User: The target is the E3 SUMO-protein ligase pli1 from Schizosaccharomyces pombe.

Target sequence: YSRPFAPVVHSRIRFRKSPFYDILEQFNAPFVVPACVGTRNTISFSFHVTPPALSKLLNDPKQYRVYLFSTPSETIGFGNCLMEFPTPQMELRINNQVAHANYRRLKGKPGTTNPADITDLVSKYAGPPGNNVVIYYMNSTKSYSVVVCFVKVY

Starting antibody Fv, numbered sequentially along each chain: VH: EVQLVESGGGLVQPGGSLRLSCAASGFTFSDYYIHWVRQAPGKGLEWVAYITPWSGYTRYADSVKGRFTISADTSKNTAYLQMNSLRAEDTAVYYCARWRYRAFDIWGQGTLVTVSS VL: DIQMTQSPSSLSASVGDRVTITCRASQSISSYVAWYQQKPGKAPKLLIYKASSLQSGVPSRFSGSRSGTDFTLTISSLQPEDFATYYCQQYDNLPYTFGQGTKVEIK

Structure prediction before any mutation:
């Protein structure tokens, strides 16, 4: 008689705190990168930098950065999420340029992967079409949720 | 010369609608955020909304969310503020202003909106 | 939301006076505060950005400073064209918020 409930949708991911940066703002709703075993997949989304964030990026580029984060989608409701990319067999492109990131975990240690610093690839204008993220990947055994965040680094 | 010019203000009854325009010249319109800021008579300044003119990303102050819609037409270098369900407290001079990184460096001269029975 | 509490709400001063206007943020913010001048019937004009940086074309008698959550605009020697209303604005986070203004009058 009632509709099946929709799964709880989390608009924000709470990552474990880091001594090296503070997450100030999340630019996009968590974007799901589906599991993909034995095939290649390409997926994309967009984000824009808010006016206060752009001001800080342009005025204080050593302190303020844009990081791309990823965590298993199953964990996003619990807080203290650990940074983990879907697979080492992936490539990020931001505005058609390859991002340089280490997608690999240290052996046996969750949370040892750094977020991707994509700041130098992010548009420094309000202009079109915003910022495009393309993820090429294969052999991800889980779904991952991806967000782009504005951070202050120490 | 870098310039923003507002138009479309006037007298409107409560519950009515009005559309403001903000015409830009002398700079690359699509490179900037365009904001609306309003000032009630004899009062201070209140931020209303912004748009990214090409991509259409928007954000609104809570006081106008759901009633006002900001839009842009990059072929005309013009931003718009559609104001619906107007209330007496919306009475103000409405300014458009541009933003990239140094606060609001260019403002229009404003257009008065009066919401009164 | 970040509230900006500006004081005084008005002041009277003579040409040549040193004028100080203070704006206090309701919470810890960085130096992303601007100051504007507004004359009757005119749009605001940017004076200071990032707490202490002077906008191009603004006379050097205007200066800005920060101490904790207090931001100050100083006019070192008031001129006849400086009689106006002054506003602070935080742009550390949305929504952007302004102080209530300080009217600087002749006397």
């Amino acid at each position: 008689y009632s509709r099946p409930f929709a799964p709880v949708v989390h608009s924000r991911i709470r990552f474990r705190k880091s001594p090296f940066y503070d997450i100030l703002e999340q630019f996009n709703a968590p974007f799901v990168v589906p599991a993909c075993v034995g095939t290649r997949n390409t997926i994309s989304f967009s984000f824009h930098v808010t006016p206060p964030a752009l001001s800080k990026l342009l005025n204080d580029p050593k302190q303020y950065r844009v990081y791309l984060f990823s965590t298993p989608s199953e964990t996003i409701g619990f807080g203290n999420c650990l940074m983990e990319f879907p697979t080492p067999q992936m490539e990020l492109r931001i505005n058609n340029q390859v991002a340089h990131a280490n997608y690999r975990r240290l052996k046996g240690k969750p949370g040892t992967t750094n977020p991707a610093d994509i700041t130098d690839l992010v548009s420094k204008y309000a202009g079109p079409p915003g910022n495009n993220v393309v993820i090429y990947y294969m052999n991800s055994t889980k779904s991952y949720s991806v967000v782009v965040c504005f951070v202050k680094v120490y | 010369e870098v310039q923003l010019v507002e138009s479309g203000g006037g007298l409107v009854q409560p519950g009515g609608s009005l559309r403001l325009s903000c015409a830009a010249s002398g700079f690359t319109f699509s490179d900037y955020y365009i904001h609306w800021v309003r000032q009630a008579p004899g009062k201070g300044l209140e931020w209303v909304a912004y748009i990214t003119p090409w991509s259409g990303y928007t954000r609104y102050a809570d006081s106008v969310k759901g009633r006002f819609t900001i839009s842009a037409d990059t072929s005309k270098n013009t931003a718009y503020l559609q104001m619906n369900s107007l209330r007496a407290e919306d009475t103000a001079v409405y300014y458009c202003a541009r933003w990239r990184y140094r606060a609001f460096d260019i403002w229009g001269q404003g257009t008065l909106v009066t919401v009164s029975s | 939301d970040i509230q900006m509490t500006q004081s005084p709400s008005s002041l009277s001063a003579s040409v040549g006076d040193r004028v100080t206007i203070t704006c206090r943020a309701s919470q810890s913010i960085s130096s992303y505060v601007a100051w504007y001048q507004q004359k009757p019937g005119k749009a605001p004009k940017l004076l200071i950005y990032k707490a202490s940086s002077l906008q191009s074309g603004v006379p050097s008698r205007f200066s800005g400073s920060r101490s904790g959550t207090d931001f100050t605009l100083t006019i070192s020697s008031l001129q006849p064209e400086d009689f106006a209303t002054y506003y602070c604005q935080q742009y550390d986070n949305l929504p952007y918020t302004f102080g209530q203004g300080t009217k600087v009058e002749i006397k």

Advisor: The structures and binding changes here all come from a prediction model and its scoring of the interface, not from laboratory measurement.

User: The first round pairs heavy Trp54Tyr with light Ser30Tyr. The tryptophan rests against target Pro128 and Pro129, while the serine grazes target Lys56 and Tyr64. What happens?

Advisor: The pair is probably a predicted loss, so the starting Fv remains the working design. Heavy Tyr54 meets the same prolines, and light Tyr30 only brushes target Tyr64 and Lys152. These similar contacts offer no clear explanation.

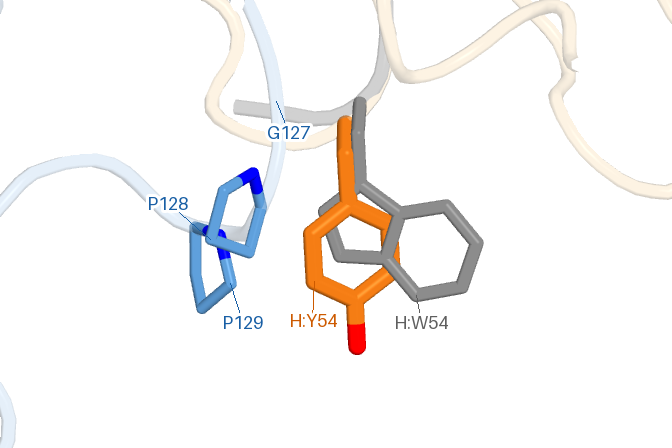
Heavy Trp54Tyr near target Gly127, Pro128 and Pro129, with the old side chain gray, the new one orange and target residues blue. Only one of the repeated predictions is pictured each time, with dashes for its possible hydrogen bonds; the text goes by what most predictions agree on, which may be fewer bonds.

User: What about light Lys50Glu with light Tyr91Asn? The lysine lies against target Asn59 and forms a salt bridge with Asp60, and the tyrosine touches target Ser55.

Advisor: This is predicted to be severely damaging, and both are discarded. The model cannot place the antibody reliably, so its new contacts are unknown. Glutamate may repel target Asp60, and asparagine offers less surface than an aromatic ring, but the two effects cannot be separated.

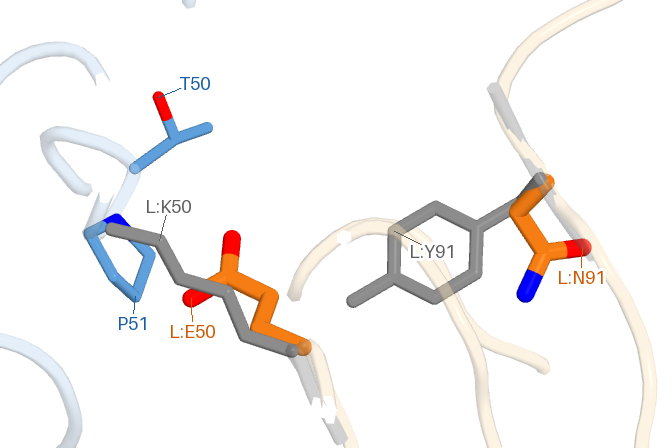
Light Lys50Glu and Tyr91Asn, with the old binder laid onto the new pose and target Thr50 and Pro51 drawn.

User: Next come heavy Arg102Asn and light Tyr96Phe. The arginine has no consistent partner, and the tyrosine sits against target Pro52.

Advisor: Together they are expected to enhance affinity, and both enter the working design. Heavy Asn102 hydrogen-bonds to target Asn59, and light Phe96 covers target Pro51 as well as Pro52. Meanwhile, heavy Trp99 loses its hydrogen bond to target Ser55, and heavy Tyr101 loses some contact with target Ser55 and Asn59. The new polar bond or the wider proline coverage may outweigh those losses.

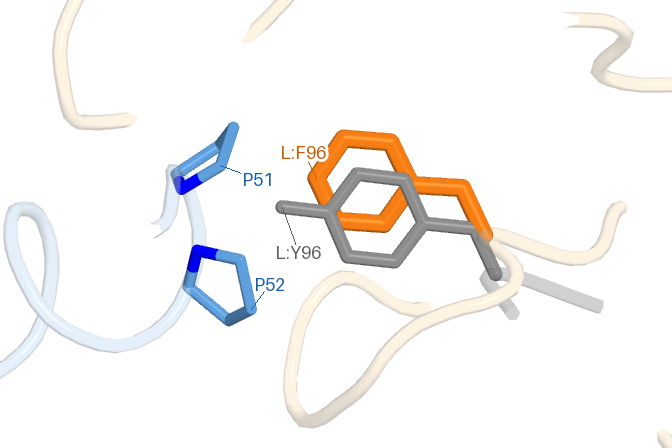
Light Tyr96Phe beside target Pro51 and Pro52.

User: How does heavy Trp54Tyr fare with light Asn93Asp? The tryptophan now lies over target Gly127 and Pro128, and the asparagine just reaches target Pro52.

Advisor: They are predicted to be tolerated, without benefit, and neither is kept. Heavy Tyr54 shifts to target Pro129, which heavy Ser55 also meets, while light Asp93 stays marginal. Heavy Arg100 picks up target Tyr125 and the Lys124 backbone, though these additions bring no evident advantage.

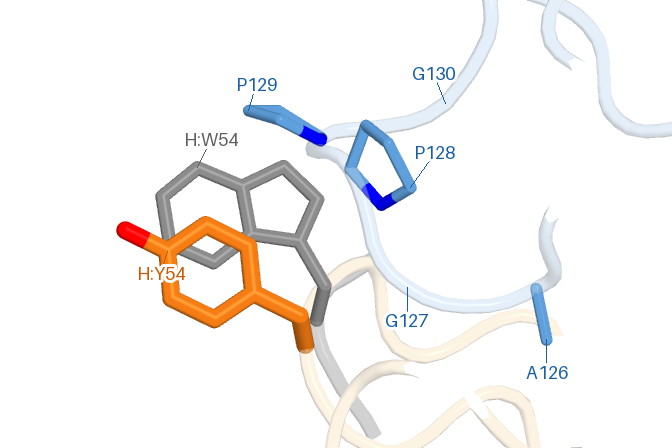
Heavy Trp54Tyr along the target loop from Ala126 to Gly130.

User: Suppose heavy Trp54Tyr and light Asn93Asp are joined by heavy Arg100Ser. In the working design, that arginine has no stable contact with the target.

Advisor: The trio is about level by the score and is not adopted. Heavy Tyr54 again meets target Pro129, light Asp93 skims target Pro52, and heavy Ser100 finds no lasting partner. Removing the arginine plausibly costs little while it is disengaged.

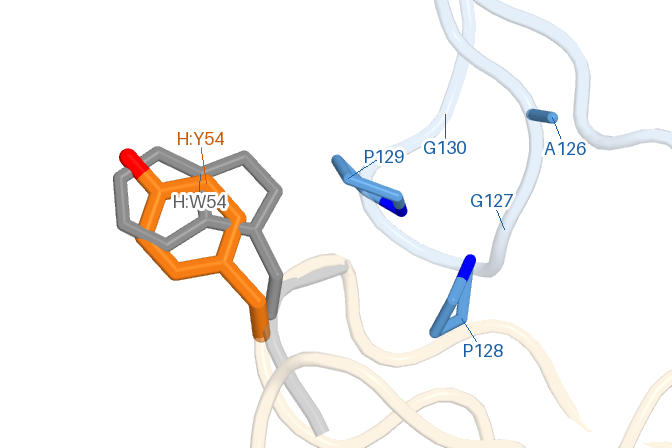
Heavy Trp54Tyr with target Ala126 through Gly130.

User: Another round combines heavy Trp54Tyr, heavy Asn102Asp and light Phe96Tyr. On the target, the tryptophan touches Gly127 and Pro128, the asparagine bonds to Asn59, and the phenylalanine covers Pro51 and Pro52.

Advisor: This set is predicted to destabilize the complex, so the working design stands. Heavy Tyr54 contacts target Pro128 and Pro129, and light Tyr96 retains both of its prolines. Heavy Asp102, however, only grazes target Ser55 and Asn59, and heavy Trp99 slips off target Pro51. Trading a hydrogen-bonded amide for an unpaired charge is a plausible cause, though that substitution is not isolated.

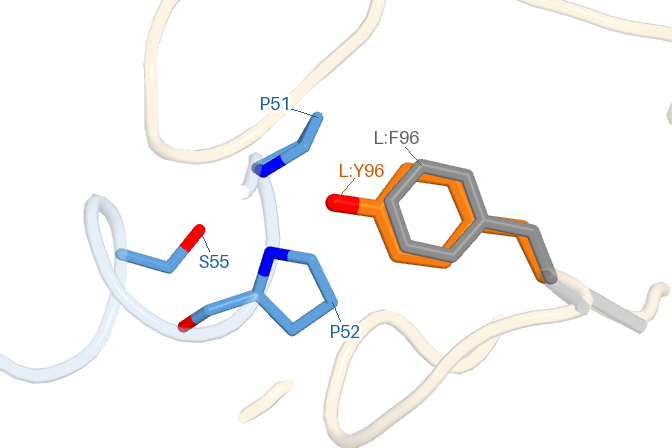
Light Phe96Tyr near target Pro51, Pro52 and Ser55.

User: And heavy Trp54Tyr alone, replacing the ring over target Gly127 and Pro128?

Advisor: Predicted affinity is essentially unchanged, and tryptophan stays. The tyrosine makes only glancing contact with target Pro129, while heavy Tyr101 gains target Tyr125. This loop seems to accept either aromatic ring, which points to the accompanying substitutions in the earlier losses.

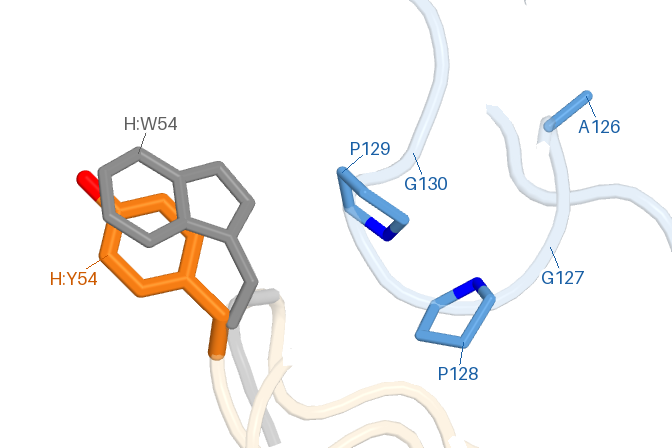
Heavy Trp54Tyr beside target residues Ala126 to Gly130.

User: What does light Lys50Arg do? In the current model, the lysine leans against target Asn59.

Advisor: It is predicted to be neutral and is not carried forward. Arginine keeps that contact and adds a hydrogen bond to target Asn59. Heavy Ser55 also bonds to the target Gly130 backbone, and heavy Tyr101 reaches target Ala126. One long, positive side chain may simply stand in for the other here.

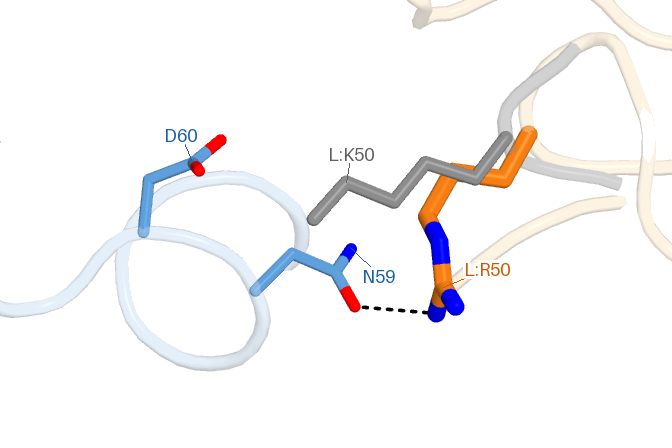
Light Lys50Arg with target Asn59 and Asp60.

User: Then there is heavy Trp99Gln, where the tryptophan rests on target Pro51.

Advisor: This is predicted to be advantageous and joins the working design. Glutamine still lies against target Pro51, and it hydrogen-bonds to that residue's backbone and to target Ser55. Heavy Tyr33 gains a bond to the target Thr50 backbone, while heavy Arg100 meets target Leu58 and bonds through its own backbone to Ser55. The bonds from heavy Tyr101 to target Ser55 and from heavy Asn102 to target Asn59 disappear. A slim, flexible amide probably suits the polar groups of this helix better than a bulky indole, and may let its neighbors settle closer.

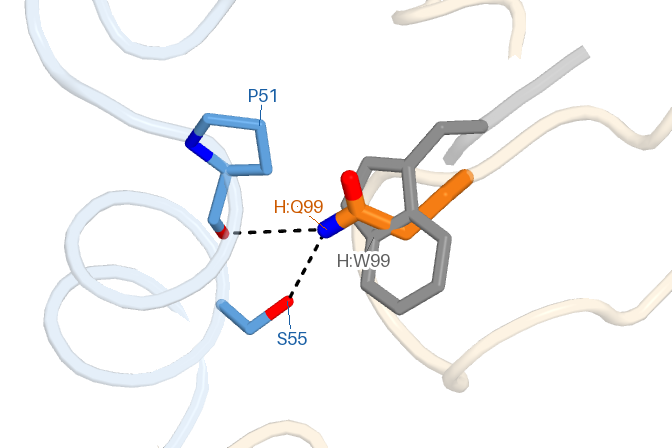
Heavy Trp99Gln beside target Pro51 and Ser55.

User: How does light Lys50Arg behave in this background, where the lysine touches target Asn59 and forms a salt bridge with Asp60?

Advisor: It is probably inferior by the score, so lysine remains. Arginine preserves both interactions and adds a hydrogen bond to target Asn59, but heavy Tyr57 loses target His48 and heavy Arg100 loses target Leu58. Accommodating the larger group may disturb the fit elsewhere in this version of the interface.

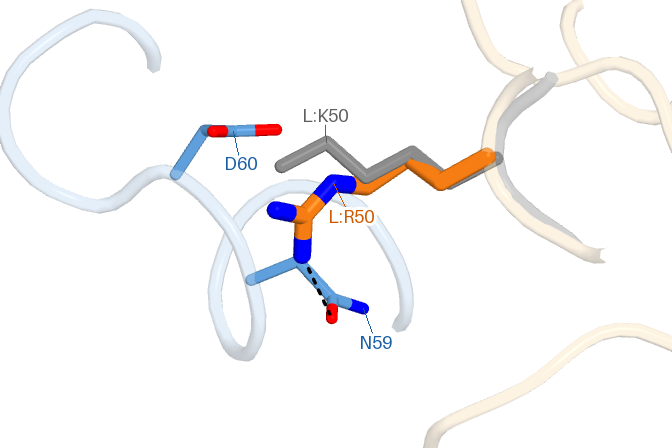
Light Lys50Arg near target Asn59 and Asp60.

User: What about light Phe96Tyr by itself? The phenylalanine spans target Pro51 and Pro52.

Advisor: It gives a slight predicted gain, and tyrosine returns to the working design. Light Tyr96 contacts only target Pro52, while heavy Tyr50 and Thr52 settle against target His48. Heavy Gln99 loses its bond to the target Pro51 backbone, and light Tyr91 leaves target Ser55. A small overall shift may explain the benefit. The result also suggests that heavy Arg102Asn drives the earlier paired gain, although the background differs.

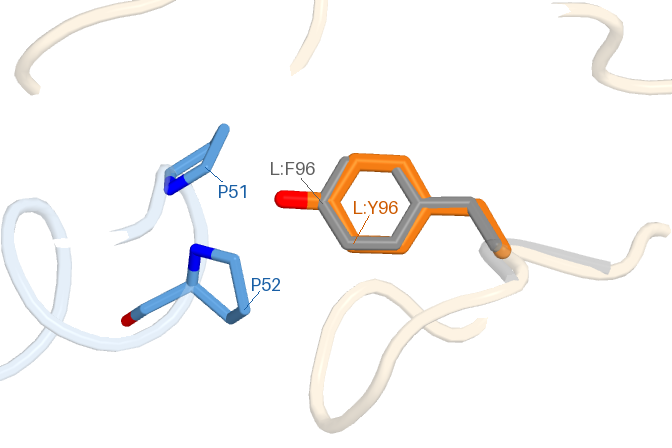
Light Phe96Tyr with target Pro51 and Pro52.

User: Next is light Tyr32Ser. The tyrosine lies along target Ser55, Lys56 and Asn59 and hydrogen-bonds to Asp60.

Advisor: The substitution is predicted to be tolerated, with no gain, and is left out. Serine merely brushes target Ser55 and Lys56, and heavy Ser30 and Asp31 lose their hold on target Tyr125 through Gly127. New contacts may compensate: heavy Tyr33 reaches target His48, and heavy Tyr101 engages target Leu54 and Ser55.

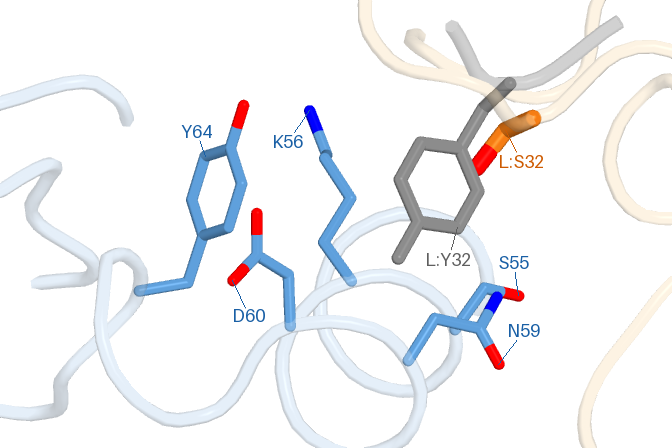
Light Tyr32Ser among target Ser55, Lys56, Asn59, Asp60 and Tyr64.

User: Consider heavy Trp54Tyr, Gln99Trp and Arg100Ser together. On the target, the tryptophan covers Gly127 and Pro128, and the glutamine touches Pro51 and bonds to Ser55. The arginine contacts target Leu58 and Tyr125, with hydrogen bonds to Ser55 and the Lys124 backbone.

Advisor: These are expected to reduce affinity sharply, and none is kept. Heavy Tyr54 moves to target Pro129, heavy Trp99 scarcely reaches target Pro51 and Ser55, and heavy Ser100 has no consistent contact. Several neighboring contacts rearrange too. Undoing the favorable glutamine likely contributes. Losing the arginine, tolerated earlier, may also matter now that it is engaged.

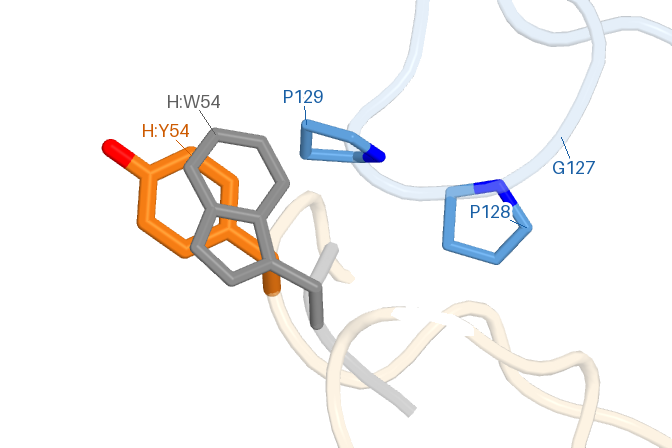
Heavy Trp54Tyr beside target Gly127, Pro128 and Pro129.

User: What of heavy Asp31Phe with heavy Tyr101Ile? The aspartate touches target Tyr125 and shares a backbone hydrogen bond with Ala126. The tyrosine lies against target Leu58 and Asn59, bonding to the latter.

Advisor: Little change in affinity is expected, and the working design is retained. Heavy Phe31 preserves the old contacts and adds target Pro128. Heavy Ile101 keeps target Leu58 and bonds through its backbone to Ser55 and Asn59. Target His48 trades heavy Tyr50 for heavy Thr52 and Ser55, and heavy Ser30 loses its bond to target Gly127. Both substituted positions work partly through their backbones, which may explain their tolerance.

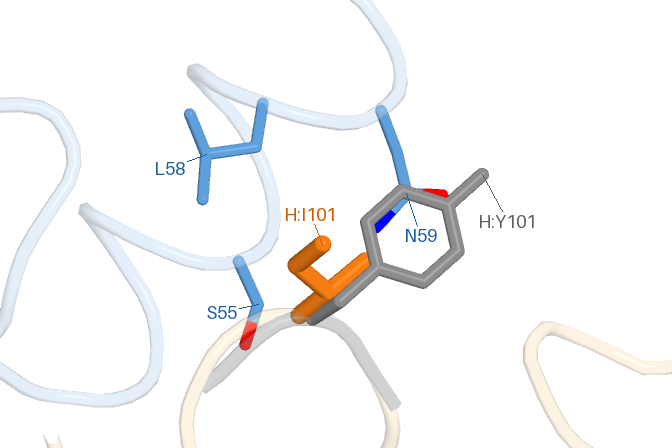
Heavy Tyr101Ile near target Ser55, Leu58 and Asn59.

User: Which design comes out best, and what does this target want from a binder?

Advisor: The best carries heavy Trp99Gln and heavy Arg102Asn, with light Tyr96 restored. It is far superior to the start by the score, and its interface is predicted with confidence.

Final sequence: VH: EVQLVESGGGLVQPGGSLRLSCAASGFTFSDYYIHWVRQAPGKGLEWVAYITPWSGYTRYADSVKGRFTISADTSKNTAYLQMNSLRAEDTAVYYCARQRYNAFDIWGQGTLVTVSS VL: DIQMTQSPSSLSASVGDRVTITCRASQSISSYVAWYQQKPGKAPKLLIYKASSLQSGVPSRFSGSRSGTDFTLTISSLQPEDFATYYCQQYDNLPYTFGQGTKVEIK

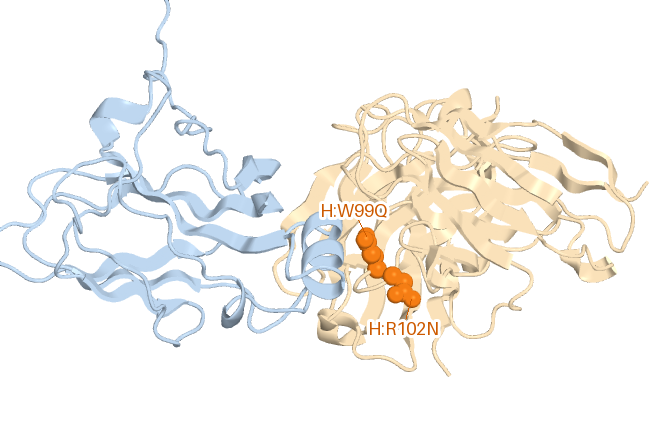
The whole final complex, with the target pale blue, the binder pale orange and side chains that differ from the start as orange spheres.

The predictions favor rings and nonpolar surface around target Pro51 and Pro52, supplied by heavy Tyr33, His35 and Tyr50 and light Leu94 and Tyr96. Along the rest of that helix they favor polar partners, notably a slim amide at heavy 99 for target Ser55. Complementary charges accompany it: light Asp92 for target Lys56, and light Lys50 for target Asp60. Neutral asparagine appears preferable at heavy 102, though it has no steady contact in the final model.

Heavy Arg100 links target Leu58 to the loop at Lys124 and Tyr125, while the backbones of heavy 30 and 31 hold target Gly127 and Ala126. Heavy 54 accepts tryptophan or tyrosine, and heavy 31, heavy 101 and light 32 also show some latitude.

The predictions argue against bulky tryptophan at heavy 99, particularly in the combination that also removes heavy Arg100. They also disfavor the combinations that put an acid at heavy 102, or at light 50 alongside a smaller light 91, though those individual effects remain unresolved.